# Mutating an antibody against a Mycobacteroides transcriptional regulator

Target, a helix-turn-helix transcriptional regulator from Mycobacteroides: MTYSEQSVELSEQSTTYLRPVQVEEQYPVKANHLAQLRHQGRGPRYIKRGRLIAYRASDIEQWLNDGLVEPRPPVVPSTSSRRRKASA

Starting antibody Fv, its heavy (H:) and light (L:) chains each numbered sequentially: VH: QVQLVQSGAEVKKPGSSVKVSCKSSGGSISRYIISWVRQAPGQGLDWMGGILPAYDWTAYAQKFQGRVTISADIFSNTAYMELNSLTSEDTAVYFCARRGIGNGINGMDVWGQGTTVTVSS VL: QSALTQPPAVSGTPGQRVTISCSGSDSIIRDYEFNWYQQFPGTAPKLLIYSNNQRPSVVPDRFSGSKSGTSASLAISGLQSEDEAEYYCAARKGAKVPTVFGGGTQLTVL

Here is the predicted structure of the unmutated complex.
Amino acid sequence: MTYSEQSVELSEQSTTYLRPVQVEEQYPVKANHLAQLRHQGRGPRYIKRGRLIAYRASDIEQWLNDGLVEPRPPVVPSTSSRRRKASA
Amino acid sequence: QVQLVQSGAEVKKPGSSVKVSCKSSGGSISRYIISWVRQAPGQGLDWMGGILPAYDWTAYAQKFQGRVTISADIFSNTAYMELNSLTSEDTAVYFCARRGIGNGINGMDVWGQGTTVTVSS
Amino acid sequence: QSALTQPPAVSGTPGQRVTISCSGSDSIIRDYEFNWYQQFPGTAPKLLIYSNNQRPSVVPDRFSGSKSGTSASLAISGLQSEDEAEYYCAARKGAKVPTVFGGGTQLTVL
């Protein structure tokens, strides 16, 4: 029995596990970027068992949503230019 | 209340292009997938493509690949769909809709009012 | 020509329970999450069900969704005349995989 192509189904929570290449196919993130993040101790939660790396689809989605930064207009001082440029 | 307001109806000649806008009020588009769905007269819904503006990422249905361009401007809070090389078979109502990612609702929960595009000579 | 097949029409009488089926390949049913949309003539679709069986708070609880190993289904209990509309299933996976719509089902309330 091979596990290469199939997601593992768990309870009613539609828990889907994805290999890094499957994450890249379904979400806007490169498998190489995920590997860099794992090396740095950053990025989405993952499972490592030996050489197997798997991500829960929900953890990928949460990570993408958490990493979103809403752009904001620059703060424009009314009378003074001493402030450093404010950034979002 | 979040609303998606689309540009008005258009009448086009075969071979021309159309660009439909979709402006969000009451919420930012940056964290949502903005999808474009069309419906020819008397027919069903046909997904054309979508954009996730915060990641500057797009995807297109195979039947429209090469003819459709979807874009967004986060600062004007507006998404766009441009369809080139129009034929009479492109006559349809074009909808934009938003869908969340990681924020609870993974369905198209807000739709624009639709833009009628008529292609005739 | 859709990868998802719905009956073209179903009918029921007020107070009845009706179901609308949505069939596809084993892989689509297995790997995709299913949404359901209601559309009245001349209007945009409205989301009824997402993630197979989740209902937005504004949608009455007489609408329910389910998915088995063979198909997805929308059930409408306590059928009302205002439920007369077109109903579409849609399958989605991830963020960048194309969404697939079924062909639609016209519900008539007799």

Every structure and binding outcome here comes from computer prediction, with nothing measured in the lab.

## Mutant 1: L:G94A

In CDR-L3, L:Gly94 only grazes the target's Gln26 and Tyr27. What does adding a methyl group do?

Prediction: The mutant is predicted to bind worse, so the starting design remains the running best. The model finds no reliable binding arrangement, leaving the cause unclear.

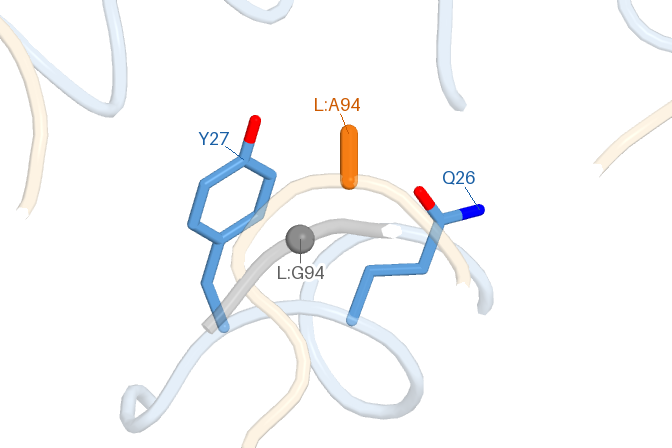
L:G94A beside Gln26 and Tyr27, with the old side chain gray, the new one orange and target residues blue. Only one of the repeated predictions is pictured each time, with dashes for its possible hydrogen bonds; the description keeps to bonds found in a majority of the models.

## Mutant 2: H:I101L

H:Ile101 in CDR-H3 rests against the target's Tyr27 and Glu61. Does leucine, which branches farther from the backbone, make a difference?

Prediction: Predicted binding is about the same, and the running best stays. The antibody shifts and leucine also reaches Leu64, without an evident net benefit.

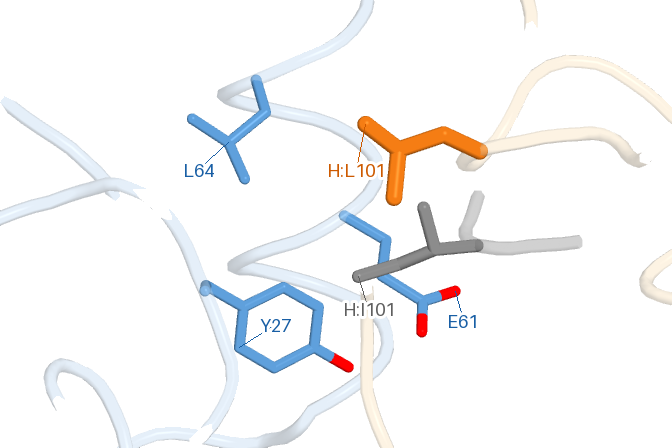
H:I101L with the target's Tyr27, Glu61 and Leu64.

## Mutant 3: H:W57F + H:N103R + L:A95F

H:Trp57 in CDR-H2 lies against the target's Pro28, and H:Asn103 in CDR-H3 brushes Asn65. L:Ala95 touches Tyr27 and shares a backbone hydrogen bond with Gln26. How do two phenylalanines and an arginine fare here?

Prediction: The combination is predicted to boost binding and becomes the running best. The antibody repositions, with H:Phe57 covering Gln26, Tyr27 and Pro28, and L:Phe95 meeting Tyr27 but losing the bond to Gln26. H:Arg103 forms a salt bridge with Asp59 and contacts Ser58 and Gln62, though it sits near the similarly charged Arg45.

Elsewhere, H:Arg99 and the H:Gly102 backbone engage Glu61, while heavy-chain framework contacts with Pro71 disappear. Aromatic packing and charge pairing may both help, but no single mutation can take the credit.

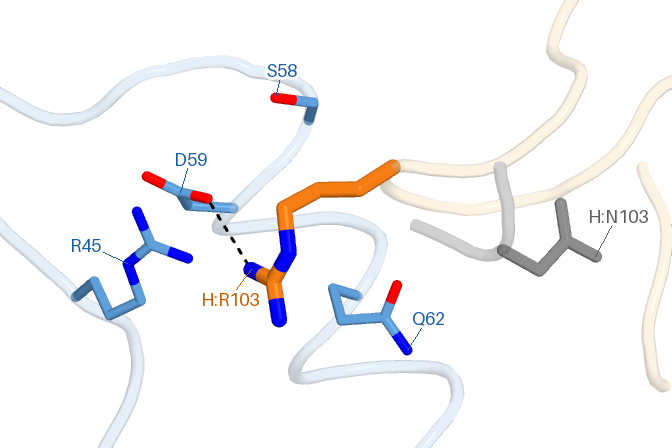
H:N103R with the target's Arg45, Ser58, Asp59 and Gln62, the old binder overlaid on the new pose.

## Mutant 4: H:S28N + H:Y55L + H:R99F

H:Ser28 in CDR-H1 hardly reaches the target's Glu70. H:Tyr55 in CDR-H2 packs against Pro28 and Leu64 and hydrogen-bonds to the Leu64 backbone, while H:Arg99 pairs with Glu61. What happens when all three change?

Prediction: This set is predicted to diminish binding and is dropped. No dependable pose emerges. Leucine lacks tyrosine's hydroxyl and phenylalanine cannot form a salt bridge, so either loss could contribute.

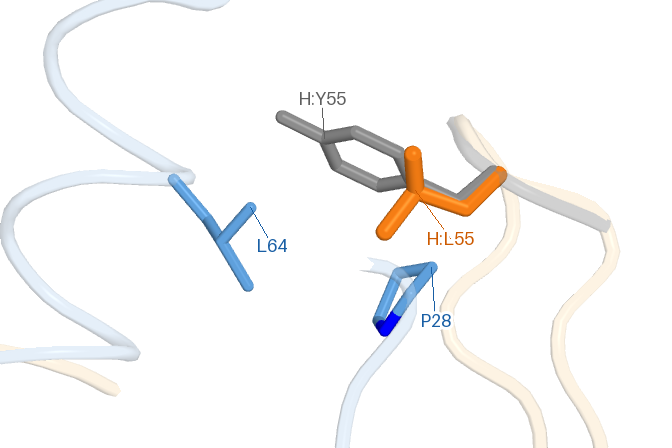
H:Y55L overlaid on the earlier pose, with the target's Pro28 and Leu64.

## Mutant 5: H:R103E

H:Arg103 bridges to the target's Asp59 and touches Ser58 and Gln62, with the positive Arg45 close by. Which charge suits this mixed neighborhood?

Prediction: Glutamate is predicted to bind worse, so arginine stays. The backbone bond to Gln62 survives, but the salt bridge and packing go, and the new carboxylate lies near Asp59. That suggests Asp59 matters more here than Arg45.

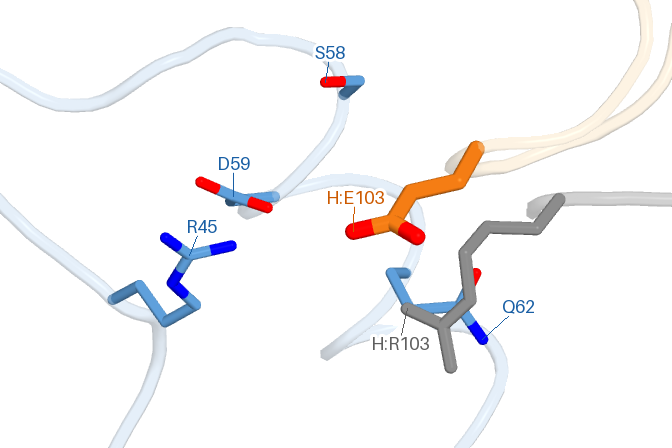
H:R103E among the target's Arg45, Ser58, Asp59 and Gln62.

## Mutant 6: H:I101L

In the running best, H:Ile101 lies against the target's Glu61 and Asn65. How does leucine compare in this setting?

Prediction: The swap is predicted to boost binding and is carried forward. H:Leu101 retains those neighbors, adds Leu64 and makes a backbone hydrogen bond to Asn65. The same mutation was neutral in mutant 2, so leucine's shape probably pays off only with the loop seated this way on the helix.

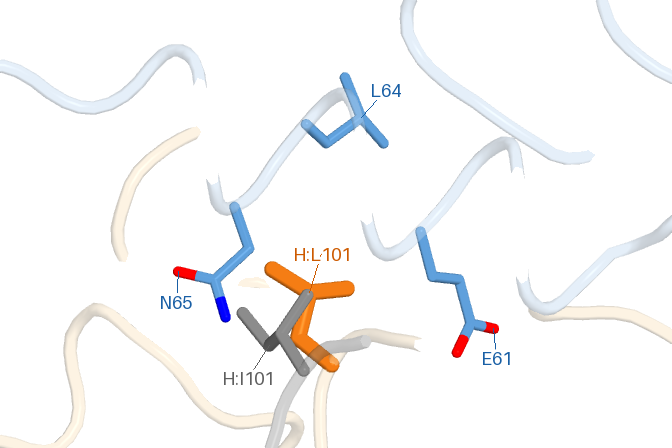
H:I101L against the target's Glu61, Leu64 and Asn65.

## Mutant 7: H:L101T + H:R103G + L:K96E

H:Leu101 covers the target's Glu61, Leu64 and Asn65, H:Arg103 pairs with Asp59, and L:Lys96 in CDR-L3 holds Gln26 through packing and a backbone bond. What comes of shortening the first two and reversing the third's charge?

Prediction: The mutant is predicted to bind far worse and is set aside. Its placement is uncertain. Reduced packing, a missing salt bridge and added negative charge near an acidic surface are all plausible causes.

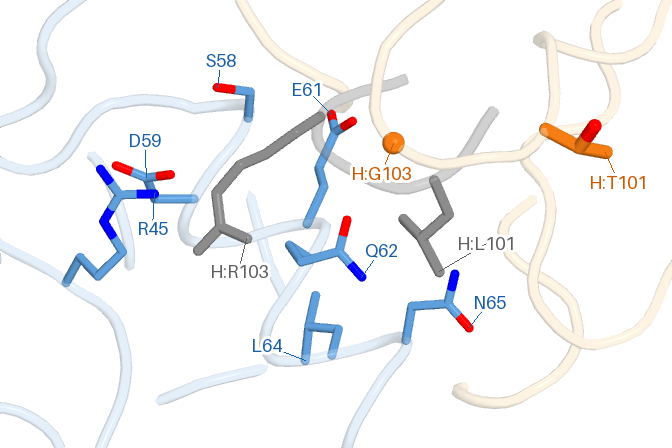
H:R103G and H:L101T overlaid on the earlier pose, with target residues including Asp59, Glu61, Leu64 and Asn65.

## Mutant 8: H:R31T + H:G102F + L:F95Y

H:Arg31 in CDR-H1 hydrogen-bonds to the target's Asn65 and leans on Leu68. The H:Gly102 backbone bonds to Glu61, and L:Phe95 sits against Tyr27. How do threonine, phenylalanine and tyrosine do in their places?

Prediction: Together they are predicted to diminish binding sharply, and none is kept. The model cannot place this antibody with confidence. Threonine may be too short for Asn65, or a ring at H:102 may crowd the helix, but the effects cannot be separated.

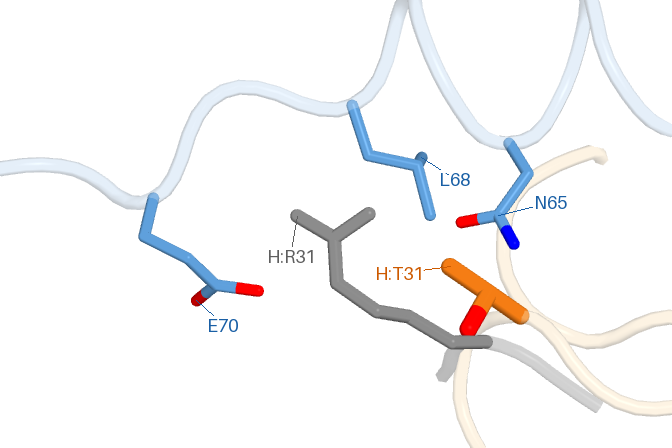
H:R31T overlaid on the earlier pose, with the target's Asn65, Leu68 and Glu70.

## Mutant 9: L:F95L

L:Phe95 packs against the target's Tyr27 and bonds to it through the backbone. Is leucine interchangeable with the ring?

Prediction: Leucine is predicted to bind worse, so phenylalanine remains. L:Leu95 touches Tyr27 and Pro28 and makes a backbone bond with Gln26. However, the antibody shifts, and although it picks up contacts elsewhere, H:Arg31 loses its bonds to Asn65 and H:Leu52 leaves Pro28. The ring may help hold an orientation that suits the heavy chain.

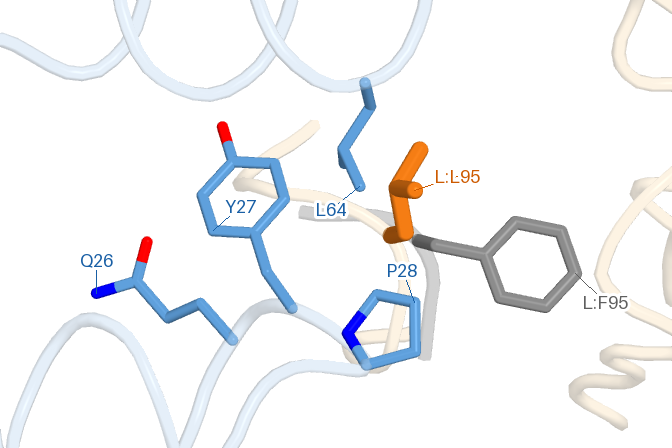
L:F95L with the target's Gln26, Tyr27, Pro28 and Leu64, the old binder overlaid on the new pose.

## Mutant 10: H:L101K + H:R103L + L:R92N

H:Leu101 packs along the target helix around Leu64, H:Arg103 pairs with Asp59, and L:Arg92 in CDR-L3 pairs with Glu61. What if lysine supplies a positive charge while both arginines become neutral?

Prediction: Binding is predicted to be much worse, and the running best stands. Without a trustworthy pose, one can only infer that the lysine fails to make up for the lost salt bridges and leucine packing.

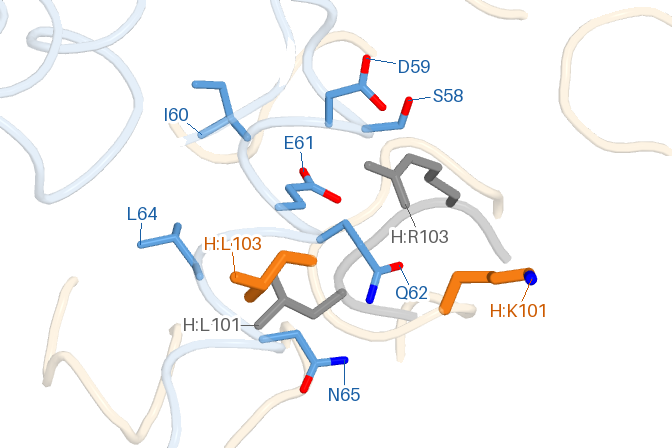
H:R103L and H:L101K overlaid on the earlier pose, with target residues including Asp59, Glu61, Gln62 and Leu64.

## Mutant 11: H:R31W

H:Arg31 bonds to both the side chain and backbone of the target's Asn65 and rests on Leu68. How does tryptophan's broad ring compare?

Prediction: This mutation alone is predicted to diminish binding greatly and is rejected. No convincing complex is modelled. The site probably needs arginine's flexible reach and hydrogen-bond donors more than hydrophobic bulk.

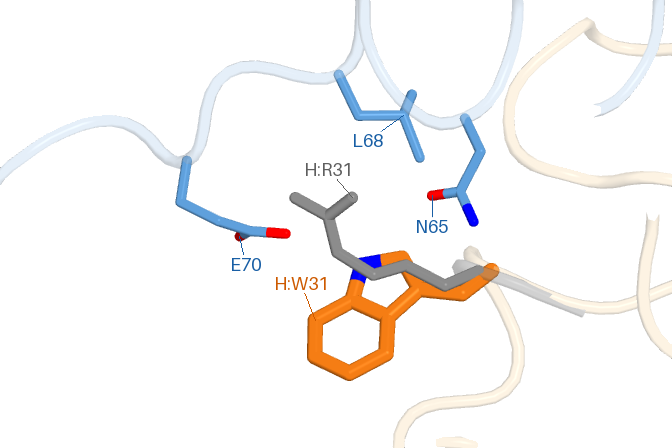
H:R31W overlaid on the earlier pose, with the target's Asn65, Leu68 and Glu70.

## Mutant 12: H:R31E + H:R99N + H:G102V

H:Arg31 engages the target's Asn65 and Leu68, while H:Arg99 and the H:Gly102 backbone meet Glu61. What is the effect of an acid, an amide and a branched side chain here?

Prediction: The trio is predicted to bind far worse and goes no further. The pose is again unresolved. Glutamate could repel the nearby Glu70, asparagine cannot form the salt bridge, and valine may restrict the loop.

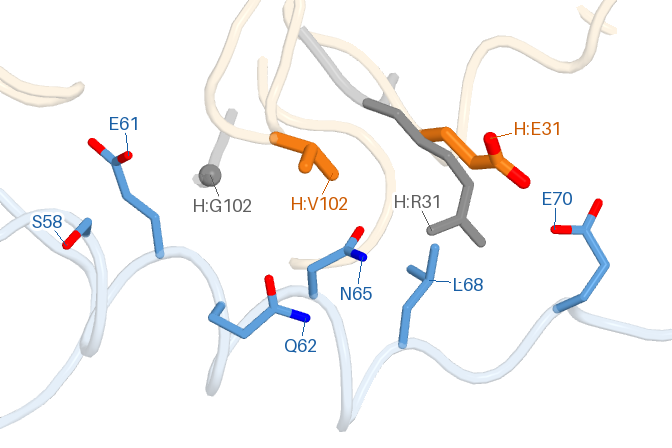
H:R31E and H:G102V with target residues including Glu61, Asn65, Leu68 and Glu70.

## Mutant 13: L:V97T

L:Val97 in CDR-L3 hydrogen-bonds to the target's Gln26 through its backbone. Does exchanging a methyl for a hydroxyl matter?

Prediction: Threonine is predicted to bind better and joins the running best. It preserves the backbone bond and adds a side-chain bond to Gln26, while L:Glu33 gains contacts with Thr15 and Thr16. A similarly sized but polar residue likely suits the glutamine's amide.

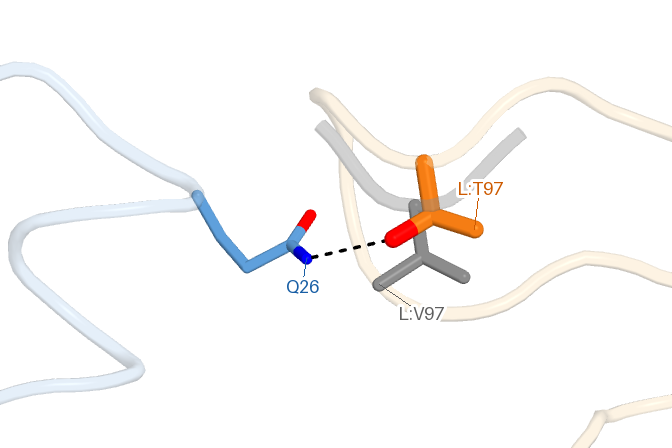
L:V97T beside the target's Gln26.

## Mutant 14: L:K93L

L:Lys93 in CDR-L3 makes only glancing contact with the target's Thr16 and Gln26. What does a hydrophobic side chain do here?

Prediction: Predicted binding hardly changes, and lysine stays. Leucine settles against Thr16 and Leu18, but L:Glu33 loses its hold on Thr15 and Thr16, so the changes may cancel.

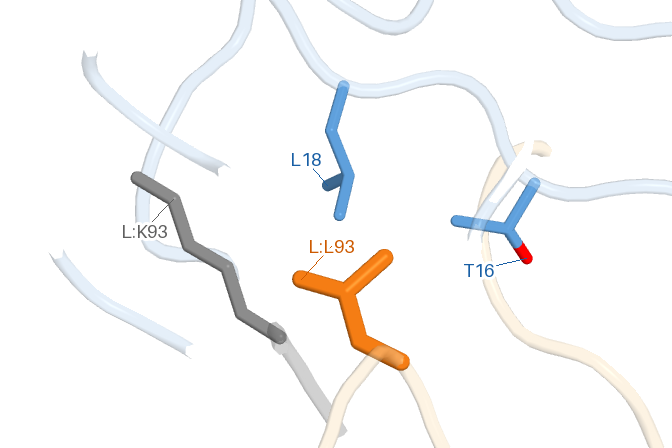
L:K93L with the target's Thr16 and Leu18.

## Mutant 15: L:G94A

L:Gly94 still only skims the target's Gln26 and Tyr27, now with L:Phe95 and L:Thr97 nearby. How does alanine fare in this loop?

Prediction: Alanine is predicted to boost binding, giving a new running best. It packs against Gln26 and Tyr27, and L:Phe95 regains a backbone bond to Tyr27, although L:Glu33 loses its hydrogen bonds to Thr15 and Thr16. Given the opposite result in mutant 1, the methyl probably fits only after the surrounding interface has changed.

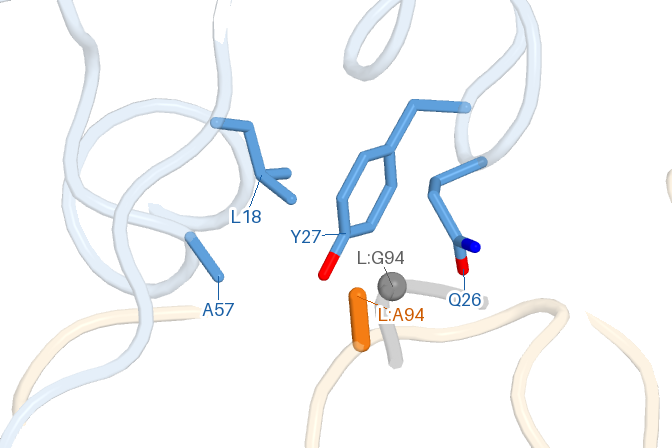
L:G94A with the target's Leu18, Gln26, Tyr27 and Ala57.

## Mutant 16: L:R30E

L:Arg30 in CDR-L1 just brushes the target's Gln13. Does reversing its charge register?

Prediction: Binding is predicted to stay about level, and the mutation is not adopted. Glutamate merely grazes Ser14, suggesting that this peripheral position contributes little with either charge.

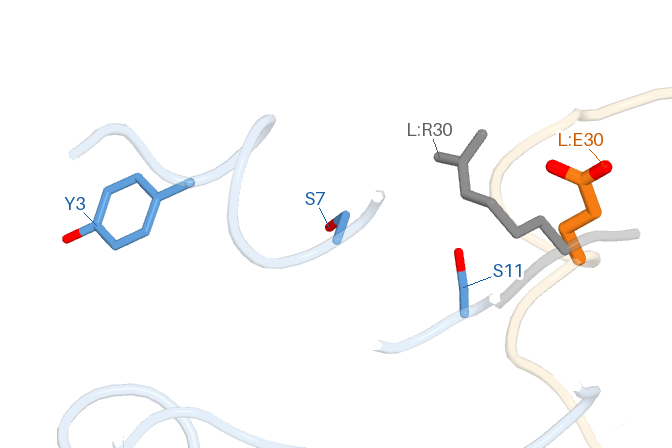
L:R30E with the target's Tyr3, Ser7 and Ser11.

## What this target wants from a binder

The best design overall is mutant 15, carrying H:W57F + H:I101L + H:N103R + L:G94A + L:A95F + L:V97T. It is predicted to bind far better than the starting antibody, with a confidently modelled interface.

Final sequence: VH: QVQLVQSGAEVKKPGSSVKVSCKSSGGSISRYIISWVRQAPGQGLDWMGGILPAYDFTAYAQKFQGRVTISADIFSNTAYMELNSLTSEDTAVYFCARRGLGRGINGMDVWGQGTTVTVSS VL: QSALTQPPAVSGTPGQRVTISCSGSDSIIRDYEFNWYQQFPGTAPKLLIYSNNQRPSVVPDRFSGSKSGTSASLAISGLQSEDEAEYYCAARKAFKTPTVFGGGTQLTVL

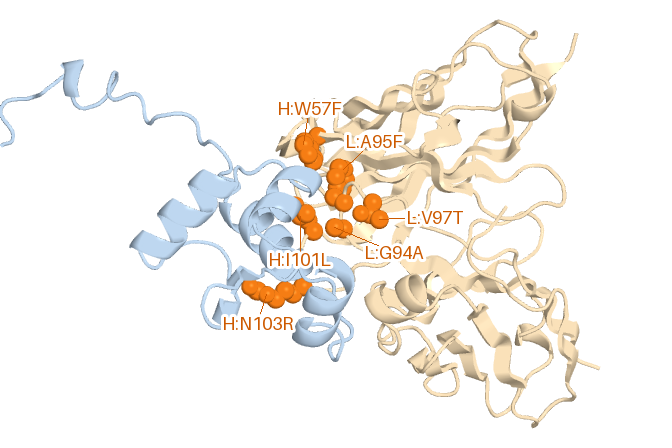
The final complex, with the target pale blue, the binder pale orange and side chains that differ from the start as orange spheres.

Along the target's acidic helix, the predictions favor positive side chains: H:Arg103 for Asp59, and H:Arg99 and L:Arg92 for Glu61, though the latter two were never changed alone. H:Leu101 supplies hydrophobic packing against Leu64, and H:Gly102 offers its backbone to Glu61. Farther along, H:Arg31 bonds to Asn65 and Leu68 and pairs with Glu70.

Around the target's Gln26, Tyr27 and Pro28, the favored design places aromatic rings at H:Tyr55, H:Phe57 and L:Phe95, a small methyl at L:Ala94 and a hydroxyl at L:Thr97. The CDR-L3 backbone also hydrogen-bonds to this stretch.

The predictions argue against an acid at H:103, tryptophan at H:31 and leucine at L:95, and every combination that removed an interface arginine fared worse. Small changes such as H:I101L and L:G94A depend on their surroundings, so they are worth retesting once the modelled pose has moved.